The binder, an antibody Fv, covers one face of a short helix near the target's N-terminus, along with neighbouring loop residues. The target is an HTH cro/C1-type domain-containing protein from Anaerococcus. All the structures and binding effects below come from computation, and none from experiment.

Target: MKINSLKIKMIMLEKGYNNGTLADKMGSTRQWLGAVLNRGHATMNYISKLAKALDVEPKEIIKPED

Starting design: VH: QVQLVQSGAEVKKPGSSVKVSCKASGGSLSNSIISWVRQAPGQGLEWMGWIFASRGLTNYAQKFQGRVIITADESSNTAYMELNSLKSEDTAVYYCAKSDVSSLRALIRHGLTPFGIWGQGTMVTVSS VL: DIVLTQTPLSLPVSLGDQASISCRSSQSTLLSGFGPSFHWYLQKPGQSPKLLIYKISNRASGVPDRFSGSGSGTDFTLKISRVEAEDLGVYFCSQLNTNFTITFGAGTKLELK

A model of the two together, with the target as the first chain:
């Protein structure tokens, strides 16, 4: 599933997260979150955890398939 | 009020790099996104990327990913665009252009504002 | 990425003519989530581009009311009710993509026939 990494980074900045603090909140690692944001793809399970930690709907951080 | 003043024309050889500056006057870069847009002779406009320096954010067009580096120095109120591994096809006028950002929340929800202010352009000629 | 297709690429006119320029997007602005992030720029000979119309239909400061923009979804139009000499130049449409990238149309040159 494609994700909108730039939008996720903007939401993180707005809410005061960095990779470390957000990863801790979602039960991931800083390195894994960094890799996910860099490659721009994640599983739906990871996207759900990410959206929950950011307090947004998953559709807000997923890219359309086009 | 706000003006963008760019560095002068450059002549470069293939394989070299160019770094163009864009100085803002009459306002701060803190609340701005600076885009770089180029125009080859007789051709249209091609967006290259932007920087939101106060937030440490950059975004590049896929075509230029890996060759373009956009930076800014807030203390000098200047943005820079560096294009590496120049080819003759990179001969163009390079413009900087400014979008206002009222808040990060507005950017997230509404996207970038249009390019309201443009620099005068910098001609970069790549020839042997 | 979004492709913006402008037609015509060249539009020869006489002063006082109506002019109409079309821009078609490969992706609806409704899908972007940014609303009407579609704009028009005019580049006069020897000058930098200048903002003409923003958010589909809003004239930028100092733009005369003979310019109007319209459209929705994928189809957008710029109209000039009576062309004046100062209107000559190249018109570009632009659209903001969901990944915060910008696309320009190829341009329409408005010129005297």
């Amino acid at each position: 599933m494609k994700i909108n990494s730039l939008k996720i980074k903007m939401i993180m900045l707005e809410k005061g997260y960095n990779n470390g603090t957000l990863a801790d909140k979602m039960g991931s690692t800083r390195q894994w979150l960094g890799a996910v944001l860099n490659r721009g793809h994640a599983t739906m399970n990871y996207i759900s955890k990410l959206a929950k930690a950011l307090d947004v709907e998953p559709k807000e951080i997923i890219k359309p398939e086009d | 009020q706000v003006q963008l003043v760019q560095s002068g024309a450059e002549v470069k050889k293939p394989g070299s790099s160019v770094k163009v500056s864009c100085k803002a006057s009459g306002g701060s870069l803190s609340n701005s996104i600076i885009s770089w847009v180029r125009q080859a002779p007789g051709q249209g406009l091609e967006w290259m990327g932007w920087i939101f320096a106060s937030r440490g954010l950059t975004n590049y067009a896929q075509k230029f990913q890996g060759r373009v580096i956009i930076t800014a120095d807030e203390s000098s109120n200047t943005a820079y665009m560096e294009l590496n591994s120049l080819k003759s096809e990179d001969t163009a006028v390079y413009y900087c252009a400014k979008s206002d950002v009222s808040s990060l929340r507005a950017l997230i929800r509404h996207g970038l504002t249009p390019f309201g202010i443009w620099g005068q352009g910098t001609m970069v000629t790549v020839s042997s | 990425d979004i492709v913006l297709t402008q037609t015509p690429l060249s539009l020869p006119v006489s002063l006082g003519d109506q002019a109409s320029i079309s821009c078609r997007s490969s992706q609806s602005t409704l899908l972007s989530g940014f609303g009407p992030s579609f704009h028009w720029y005019l580049q006069k000979p020897g000058q930098s581009p200048k903002l003409l119309i923003y958010k589909i239909s809003n004239r930028a400061s100092g733009v005369p009311d003979r310019f109007s923009g319209s459209g929705s979804g994928t189809d957008f139009t710029l109209k000039i009710s009576r062309v004046e000499a100062e209107d000559l130049g190249v018109y570009f449409c632009s659209q903001l993509n969901t990944n915060f990238t910008i696309t320009f149309g190829a341009g329409t040159k408005l010129e005297l026939k």

Numbering is sequential along each chain. Residues marked heavy or light are the antibody's, and the rest are the target's.

At the start, heavy Trp50, Leu57 and Asn59 in CDR-H2 together cover Leu6, Met10 and Leu13. In CDR-H3, heavy Leu104, Leu107 and Ile108 gather around Met10, with the loop also reaching Ile11, Leu13 and Glu14. In CDR-L3, light Phe100 lies across the helix and light Thr98 makes a backbone hydrogen bond to Asn4. Each round is compared with the working design, meaning the best so far.

Round 1 makes heavy L107D and light F100V. The leucine rests on Met10, and the phenylalanine spans Leu6, Lys7 and Met10. By the model, the variant is far less likely to bind, and it is dropped. The pose shifts, heavy Asp107 has no lasting contact, and light Val100 loses Leu6. A charge beside methionine and a shorter side chain could both be costly.

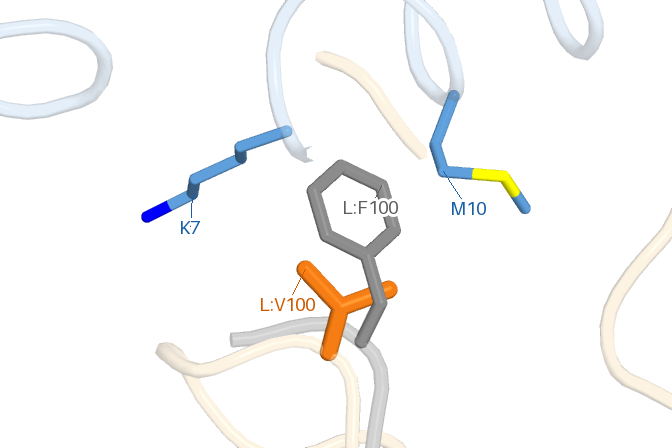
Light F100V near Lys7 and Met10, with the old binder laid onto the new pose (old side chain gray, new one orange, target residues blue). These views use one predicted model apiece and draw its polar contacts as dashes; the description keeps to bonds found in a majority of the models.

Round 2 pairs light L31W, at a CDR-L1 position with no steady contact, with light F100K, again replacing the ring over Leu6, Lys7 and Met10. The modelled interaction gets much weaker. No reliable pose emerges, but a lysine would plausibly suit neither the hydrophobic patch nor the positive charge of Lys7.

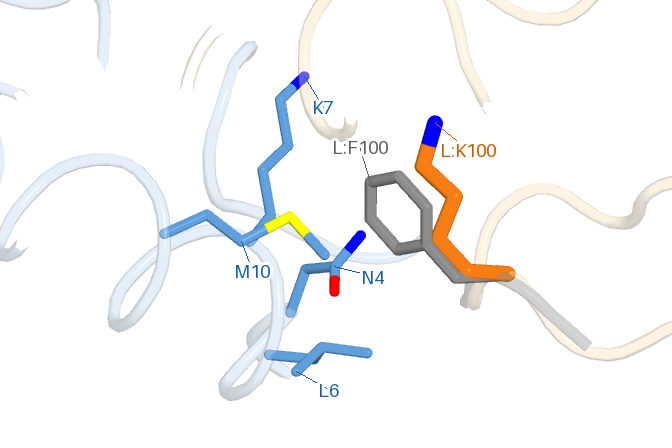
Light F100K with Asn4, Leu6, Lys7 and Met10, the variant laid onto the earlier pose.

Round 3 tries light T29L, off the interface in CDR-L1, and light F100Y at that same ring. This ranks higher and becomes the working design. Light Tyr100 still covers Leu6, Lys7 and Met10, light Leu29 stays clear of the target, and heavy Trp50 loses Met10. Tyrosine preserves the flat aromatic face, but the contacts don't explain the gain or show which mutation supplies it.

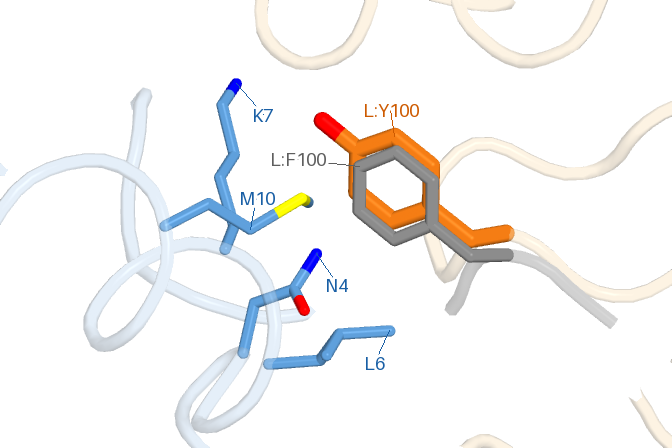
Light F100Y with Asn4, Leu6, Lys7 and Met10.

Round 4 combines heavy G116D, a CDR-H3 position away from the target, with light T98S, whose threonine bonds to Asn4. The ranking is about level, so neither is kept. Heavy Asp116 finds no partner, and light Ser98 retains the hydrogen bond, as one might expect of a backbone interaction.

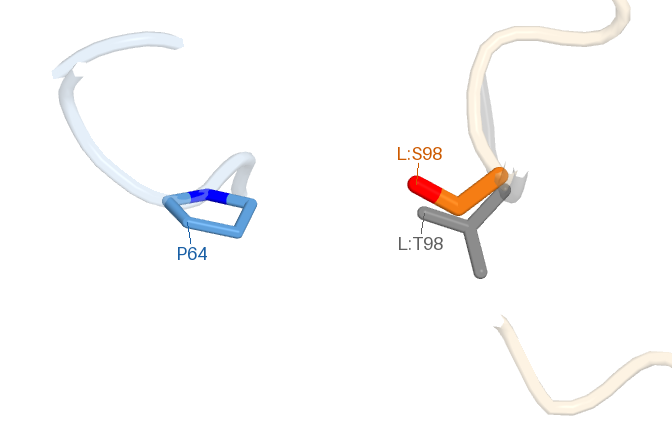
Light T98S shown with Pro64.

In round 5 the mutations are heavy R109L and light Y100T. In the working design's model, this CDR-H3 arginine forms a salt bridge with Glu14, while the tyrosine covers Leu6, Lys7 and Met10. The pair is predicted to destabilize the complex severely, and the model cannot place the antibody with confidence. Losing the charge pair, the ring or both may be responsible.

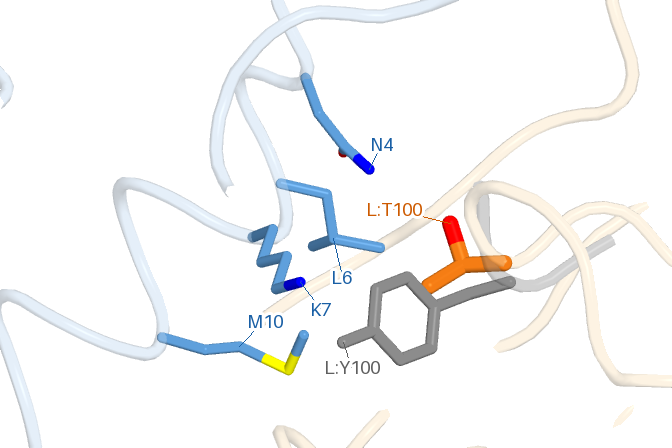
Light Y100T with Asn4, Leu6, Lys7 and Met10.

Round 6 brings heavy N59G, light N99I and light Y100F, replacing residues that touch Leu6, Lys63 and the helix face, respectively. The result ranks far lower and has no dependable pose. Phenylalanine was accommodated in the starting design, so suspicion falls more on stripping the side chain from heavy 59 or putting a branched hydrophobe at light 99.

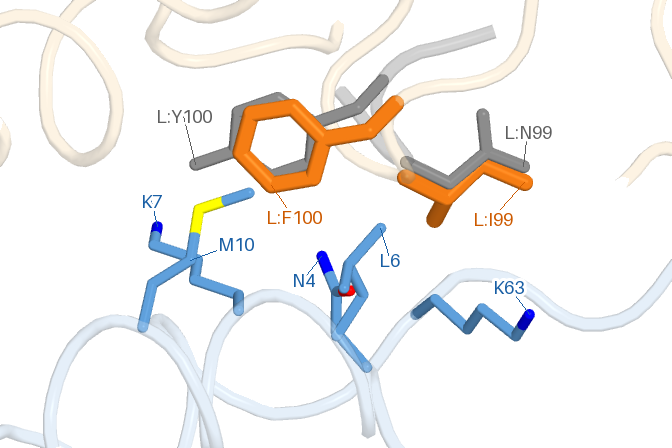
Light Y100F and N99I with Asn4, Leu6, Lys7, Met10 and Lys63.

Round 7 makes light L31S, P36E and N99S. The two CDR-L1 residues have no steady contact, and the asparagine leans on Lys63. The modelled interaction gets stronger, and all three mutations join the working design. Light Ser31 and Glu36 remain off the target, while light Ser99 only grazes Asn4, Leu6 and Lys63. No new bond accounts for the gain, which may come from a change in loop shape.

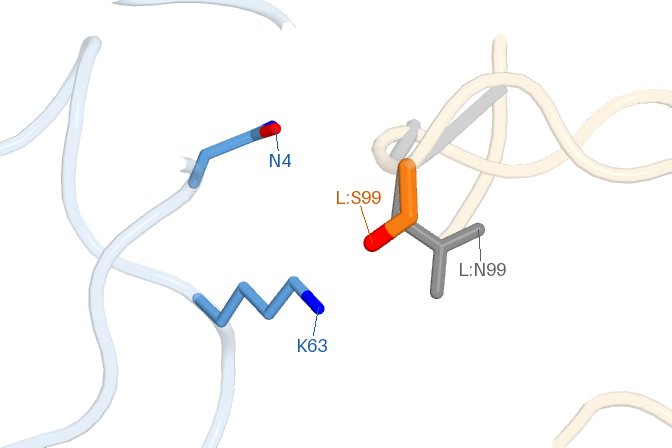
Light N99S with Asn4 and Lys63.

Round 8 takes two non-contacting CDR-L1 residues, with light G35P and S37K, and adds light T98S at the Asn4 hydrogen bond. Predicted binding is essentially unchanged, and the working design stays. The bond survives and neither CDR-L1 replacement reaches the target, which may be why they matter so little.

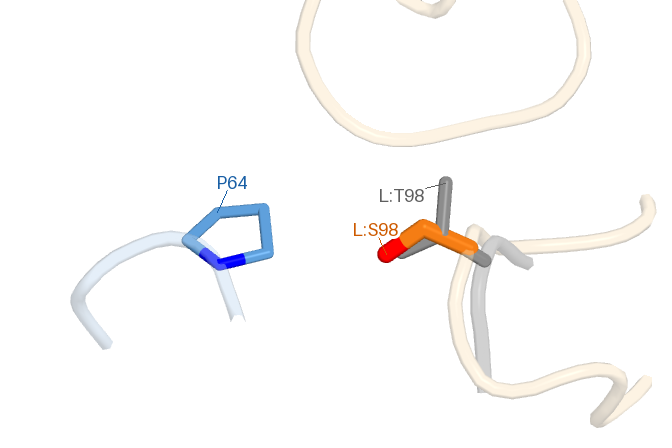
Light T98S alongside Pro64.

Round 9 makes heavy L57A and I108S. The leucine meets Met10 and Leu13, and the isoleucine sits among Lys7, Met10, Ile11 and Glu14. The model finds this variant much less likely to bind and gives it no trustworthy pose. Shrinking both side chains probably leaves the helix's hydrophobic face poorly covered.

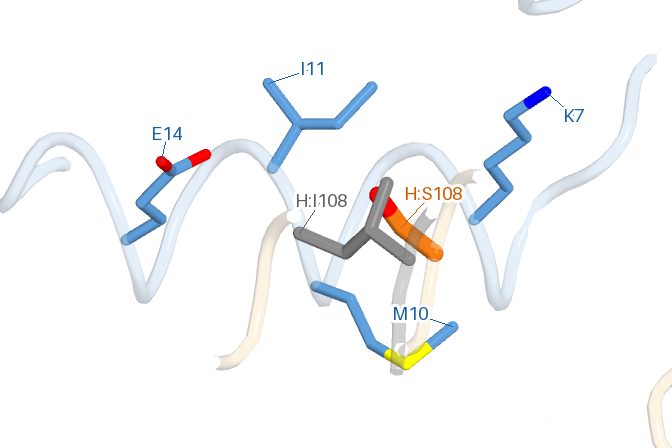
Heavy I108S with Lys7, Met10, Ile11 and Glu14.

Round 10 has heavy I108L at that same site, light T98R at the Asn4 bond, and light I102Q at a CDR-L3 position with no steady contact. It ranks far lower. Heavy Leu108 and light Arg98 both keep their predecessors' contacts, and light Gln102 makes none. Elsewhere, heavy Trp50 regains Met10 and heavy Leu57 picks up Leu6, but heavy Leu104 loses Met10 and light Tyr100 loses Lys7. This reshuffling hints at a poorer fit, without identifying a culprit.

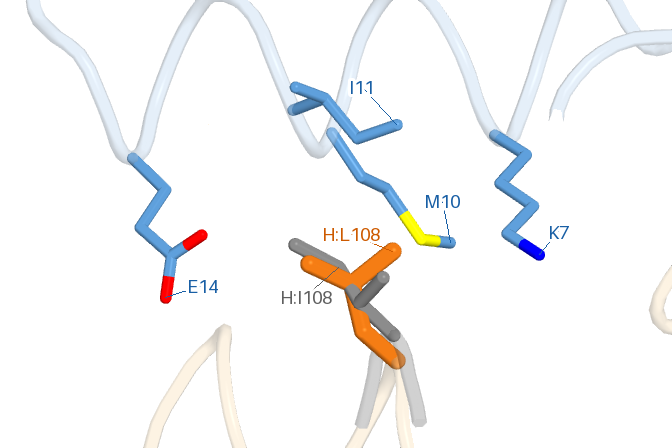
Heavy I108L with Lys7, Met10, Ile11 and Glu14.

Round 11 tests heavy R105K and L107Y in CDR-H3. At this stage heavy Arg105 forms a salt bridge with Glu14, and the leucine contacts Met10. Together the mutations are predicted to destabilize the complex greatly. Heavy Lys105 touches Glu14 without bridging to it, heavy Tyr107 stays on Met10, and heavy Leu57 gains Leu6. Arginine's broad guanidinium group may hold the carboxylate better than lysine can, though the bulky tyrosine could also be to blame.

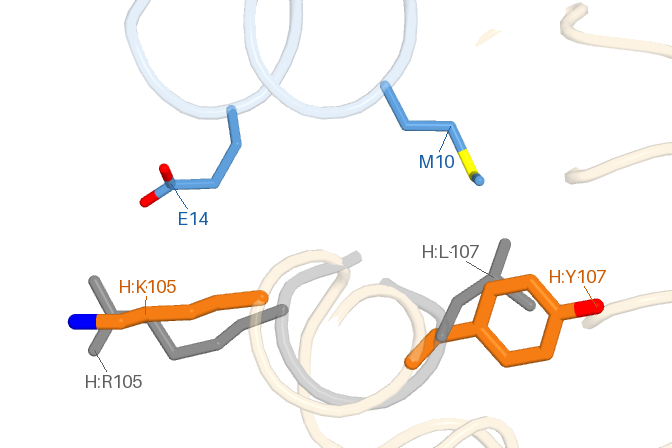
Heavy R105K and L107Y with Met10 and Glu14.

Round 12 couples heavy S102K, a CDR-H3 position without a steady contact, with light T98S at the Asn4 bond. The modelled interaction is about as strong as before, and neither is adopted. The lysine doesn't engage the target and the backbone bond persists, so the interface apparently changes little.

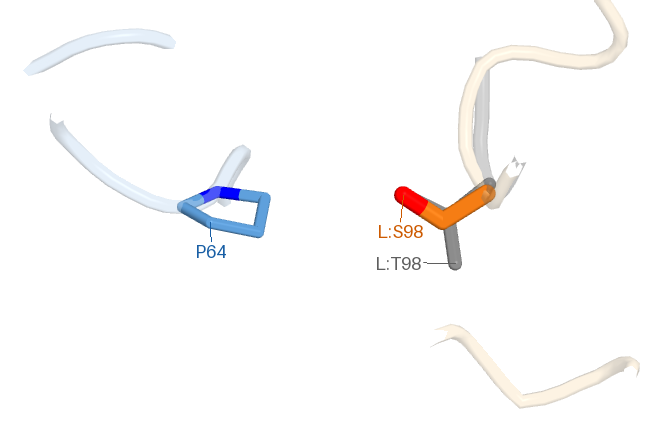
Light T98S, drawn with Pro64.

Round 13 makes heavy L104F, heavy I108Q and light Y100F. The leucine touches Met10, Leu13 and Glu14, the isoleucine Lys7, Met10, Ile11 and Glu14, and the tyrosine Leu6, Lys7 and Met10. By the model, binding becomes far less likely. Light Phe100 keeps the ring's contacts, but heavy Phe104 reaches only Leu13. Heavy Gln108 holds Met10 and hydrogen-bonds to Glu14 while giving up Lys7 and Ile11. The new bond seems a poor trade for the lost packing.

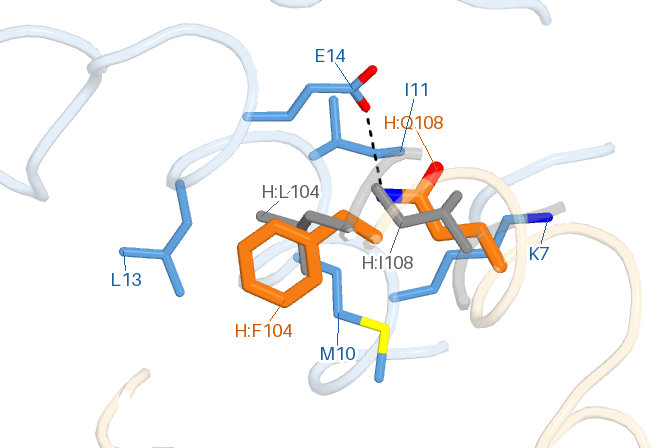
Heavy I108Q and L104F with Lys7, Met10, Ile11, Leu13 and Glu14.

Round 14 applies light L29T, E36L and S99N, the first and third restoring starting residues. Of the outgoing side chains, only the serine brushes the target, at Asn4, Leu6 and Lys63. The variant ranks lower and is discarded. Light Asn99 makes the same faint contacts and the other two make none, so direct contacts don't explain the drop. At least one of the replaced residues seems to help, perhaps indirectly.

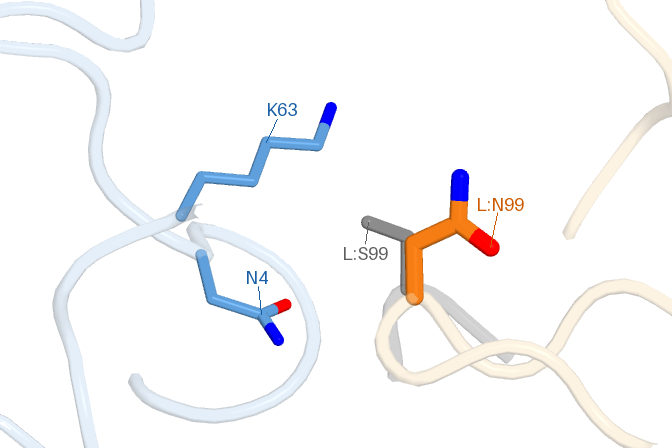
Light S99N with Asn4 and Lys63.

Round 15 pairs light S32T, off the interface in CDR-L1, with light T98S at the Asn4 bond. The ranking hardly moves, and the working design stands. Light Thr32 stays away from the target and the bond remains, again suggesting that the methyl group of light Thr98 is dispensable.

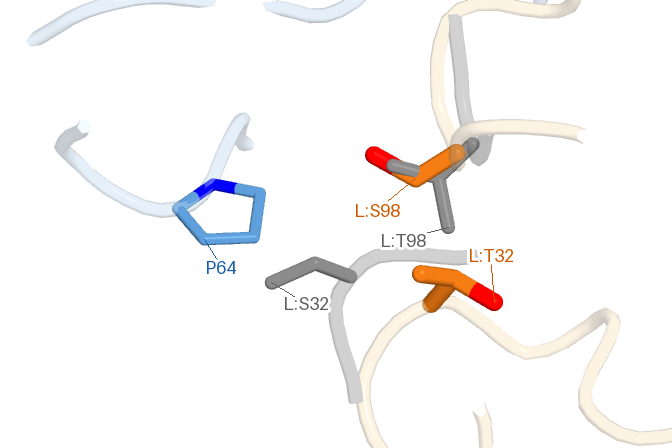
Light T98S and S32T shown with Pro64.

Round 16 combines heavy L104S, heavy I108L and light Y100K. All three outgoing residues touch Met10, and between them they also cover Leu6, Lys7, Ile11, Leu13 and Glu14. The modelled interaction weakens sharply, with no convincing pose left. Putting polar or charged groups in place of two large side chains around Met10 is the likely problem.

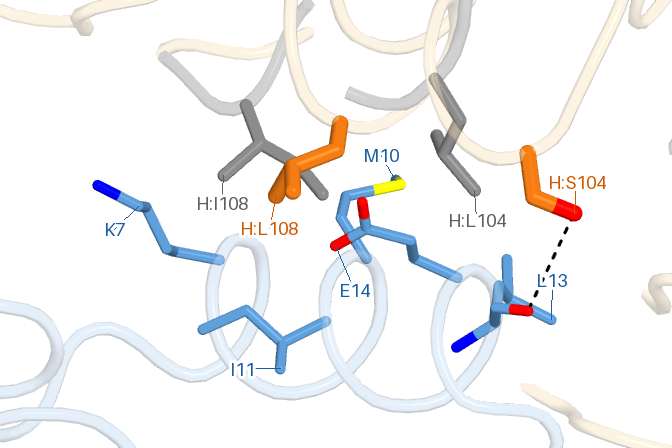
Heavy I108L and L104S with Lys7, Met10, Ile11, Leu13 and Glu14.

Round 17 makes heavy R105Y, light S99W and light Y100D. These replace the salt bridge to Glu14, the slight contacts with Asn4, Leu6 and Lys63, and the ring over Leu6, Lys7 and Met10. The variant ranks far lower, and the antibody docks differently. Heavy Tyr105 just skims Leu6. Light Trp99 lies against Lys9, Met12 and Leu13, with backbone hydrogen bonding to Asn19, while light Asp100 contacts Arg30 and forms a salt bridge with it. These new interactions apparently cannot make up for the original ones.

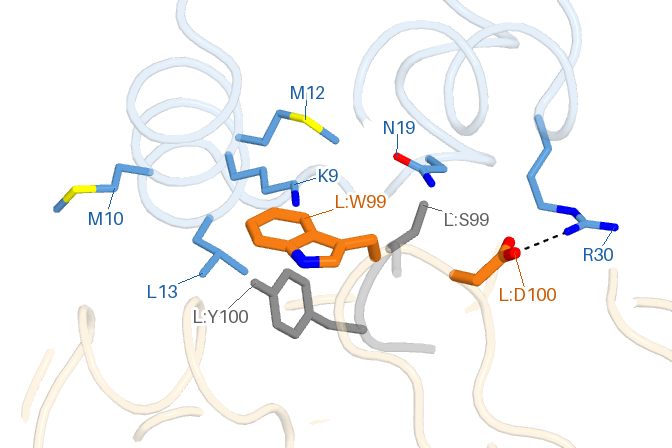
Light S99W and Y100D with Lys9, Met10, Met12, Leu13, Asn19 and Arg30, the old binder laid onto the new pose.

The best design overall is the one from round 7, carrying light T29L, L31S, P36E, N99S and F100Y with an unchanged heavy chain. It ranks higher than the start, and its interface is predicted with confidence.

Final design: VH: QVQLVQSGAEVKKPGSSVKVSCKASGGSLSNSIISWVRQAPGQGLEWMGWIFASRGLTNYAQKFQGRVIITADESSNTAYMELNSLKSEDTAVYYCAKSDVSSLRALIRHGLTPFGIWGQGTMVTVSS VL: DIVLTQTPLSLPVSLGDQASISCRSSQSLLSSGFGESFHWYLQKPGQSPKLLIYKISNRASGVPDRFSGSGSGTDFTLKISRVEAEDLGVYFCSQLNTSYTITFGAGTKLELK

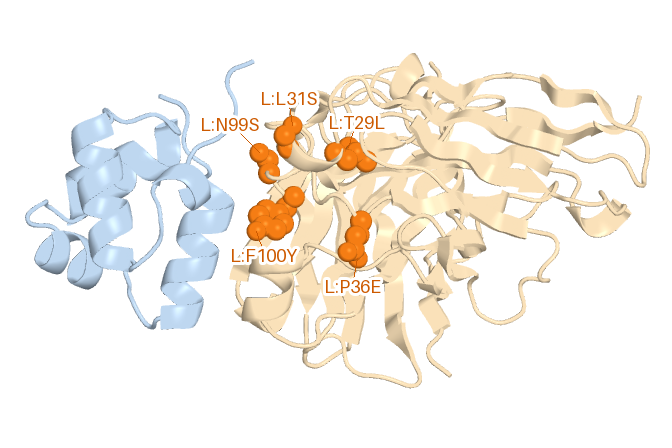
The whole final complex, with the target pale blue, the binder pale orange and side chains that differ from the start as orange spheres.

For this target, the predictions favor a hydrophobic cradle around Met10 that extends to Leu6, Ile11 and Leu13. That means aliphatic side chains at heavy Leu57, Leu104, Leu107 and Ile108, with heavy Trp50 and Asn59 covering Leu6. They also favor an aromatic ring at light 100, tyrosine in the best design, and arginine at heavy 105 to pair with Glu14. Heavy Arg109, which bridges to Glu14 in an earlier model, is worth keeping too. Light 98 supplies a backbone bond to Asn4 with either threonine or serine, and a small polar residue suits light 99.

Avoid shrinking the residues around Met10, making them polar or charged, or giving up the salt bridge, and be wary even of conservative swaps in the cradle. Positions off the interface, notably in CDR-L1, appear to offer more freedom. Since every round changes several residues at once, these preferences are inferred from combinations.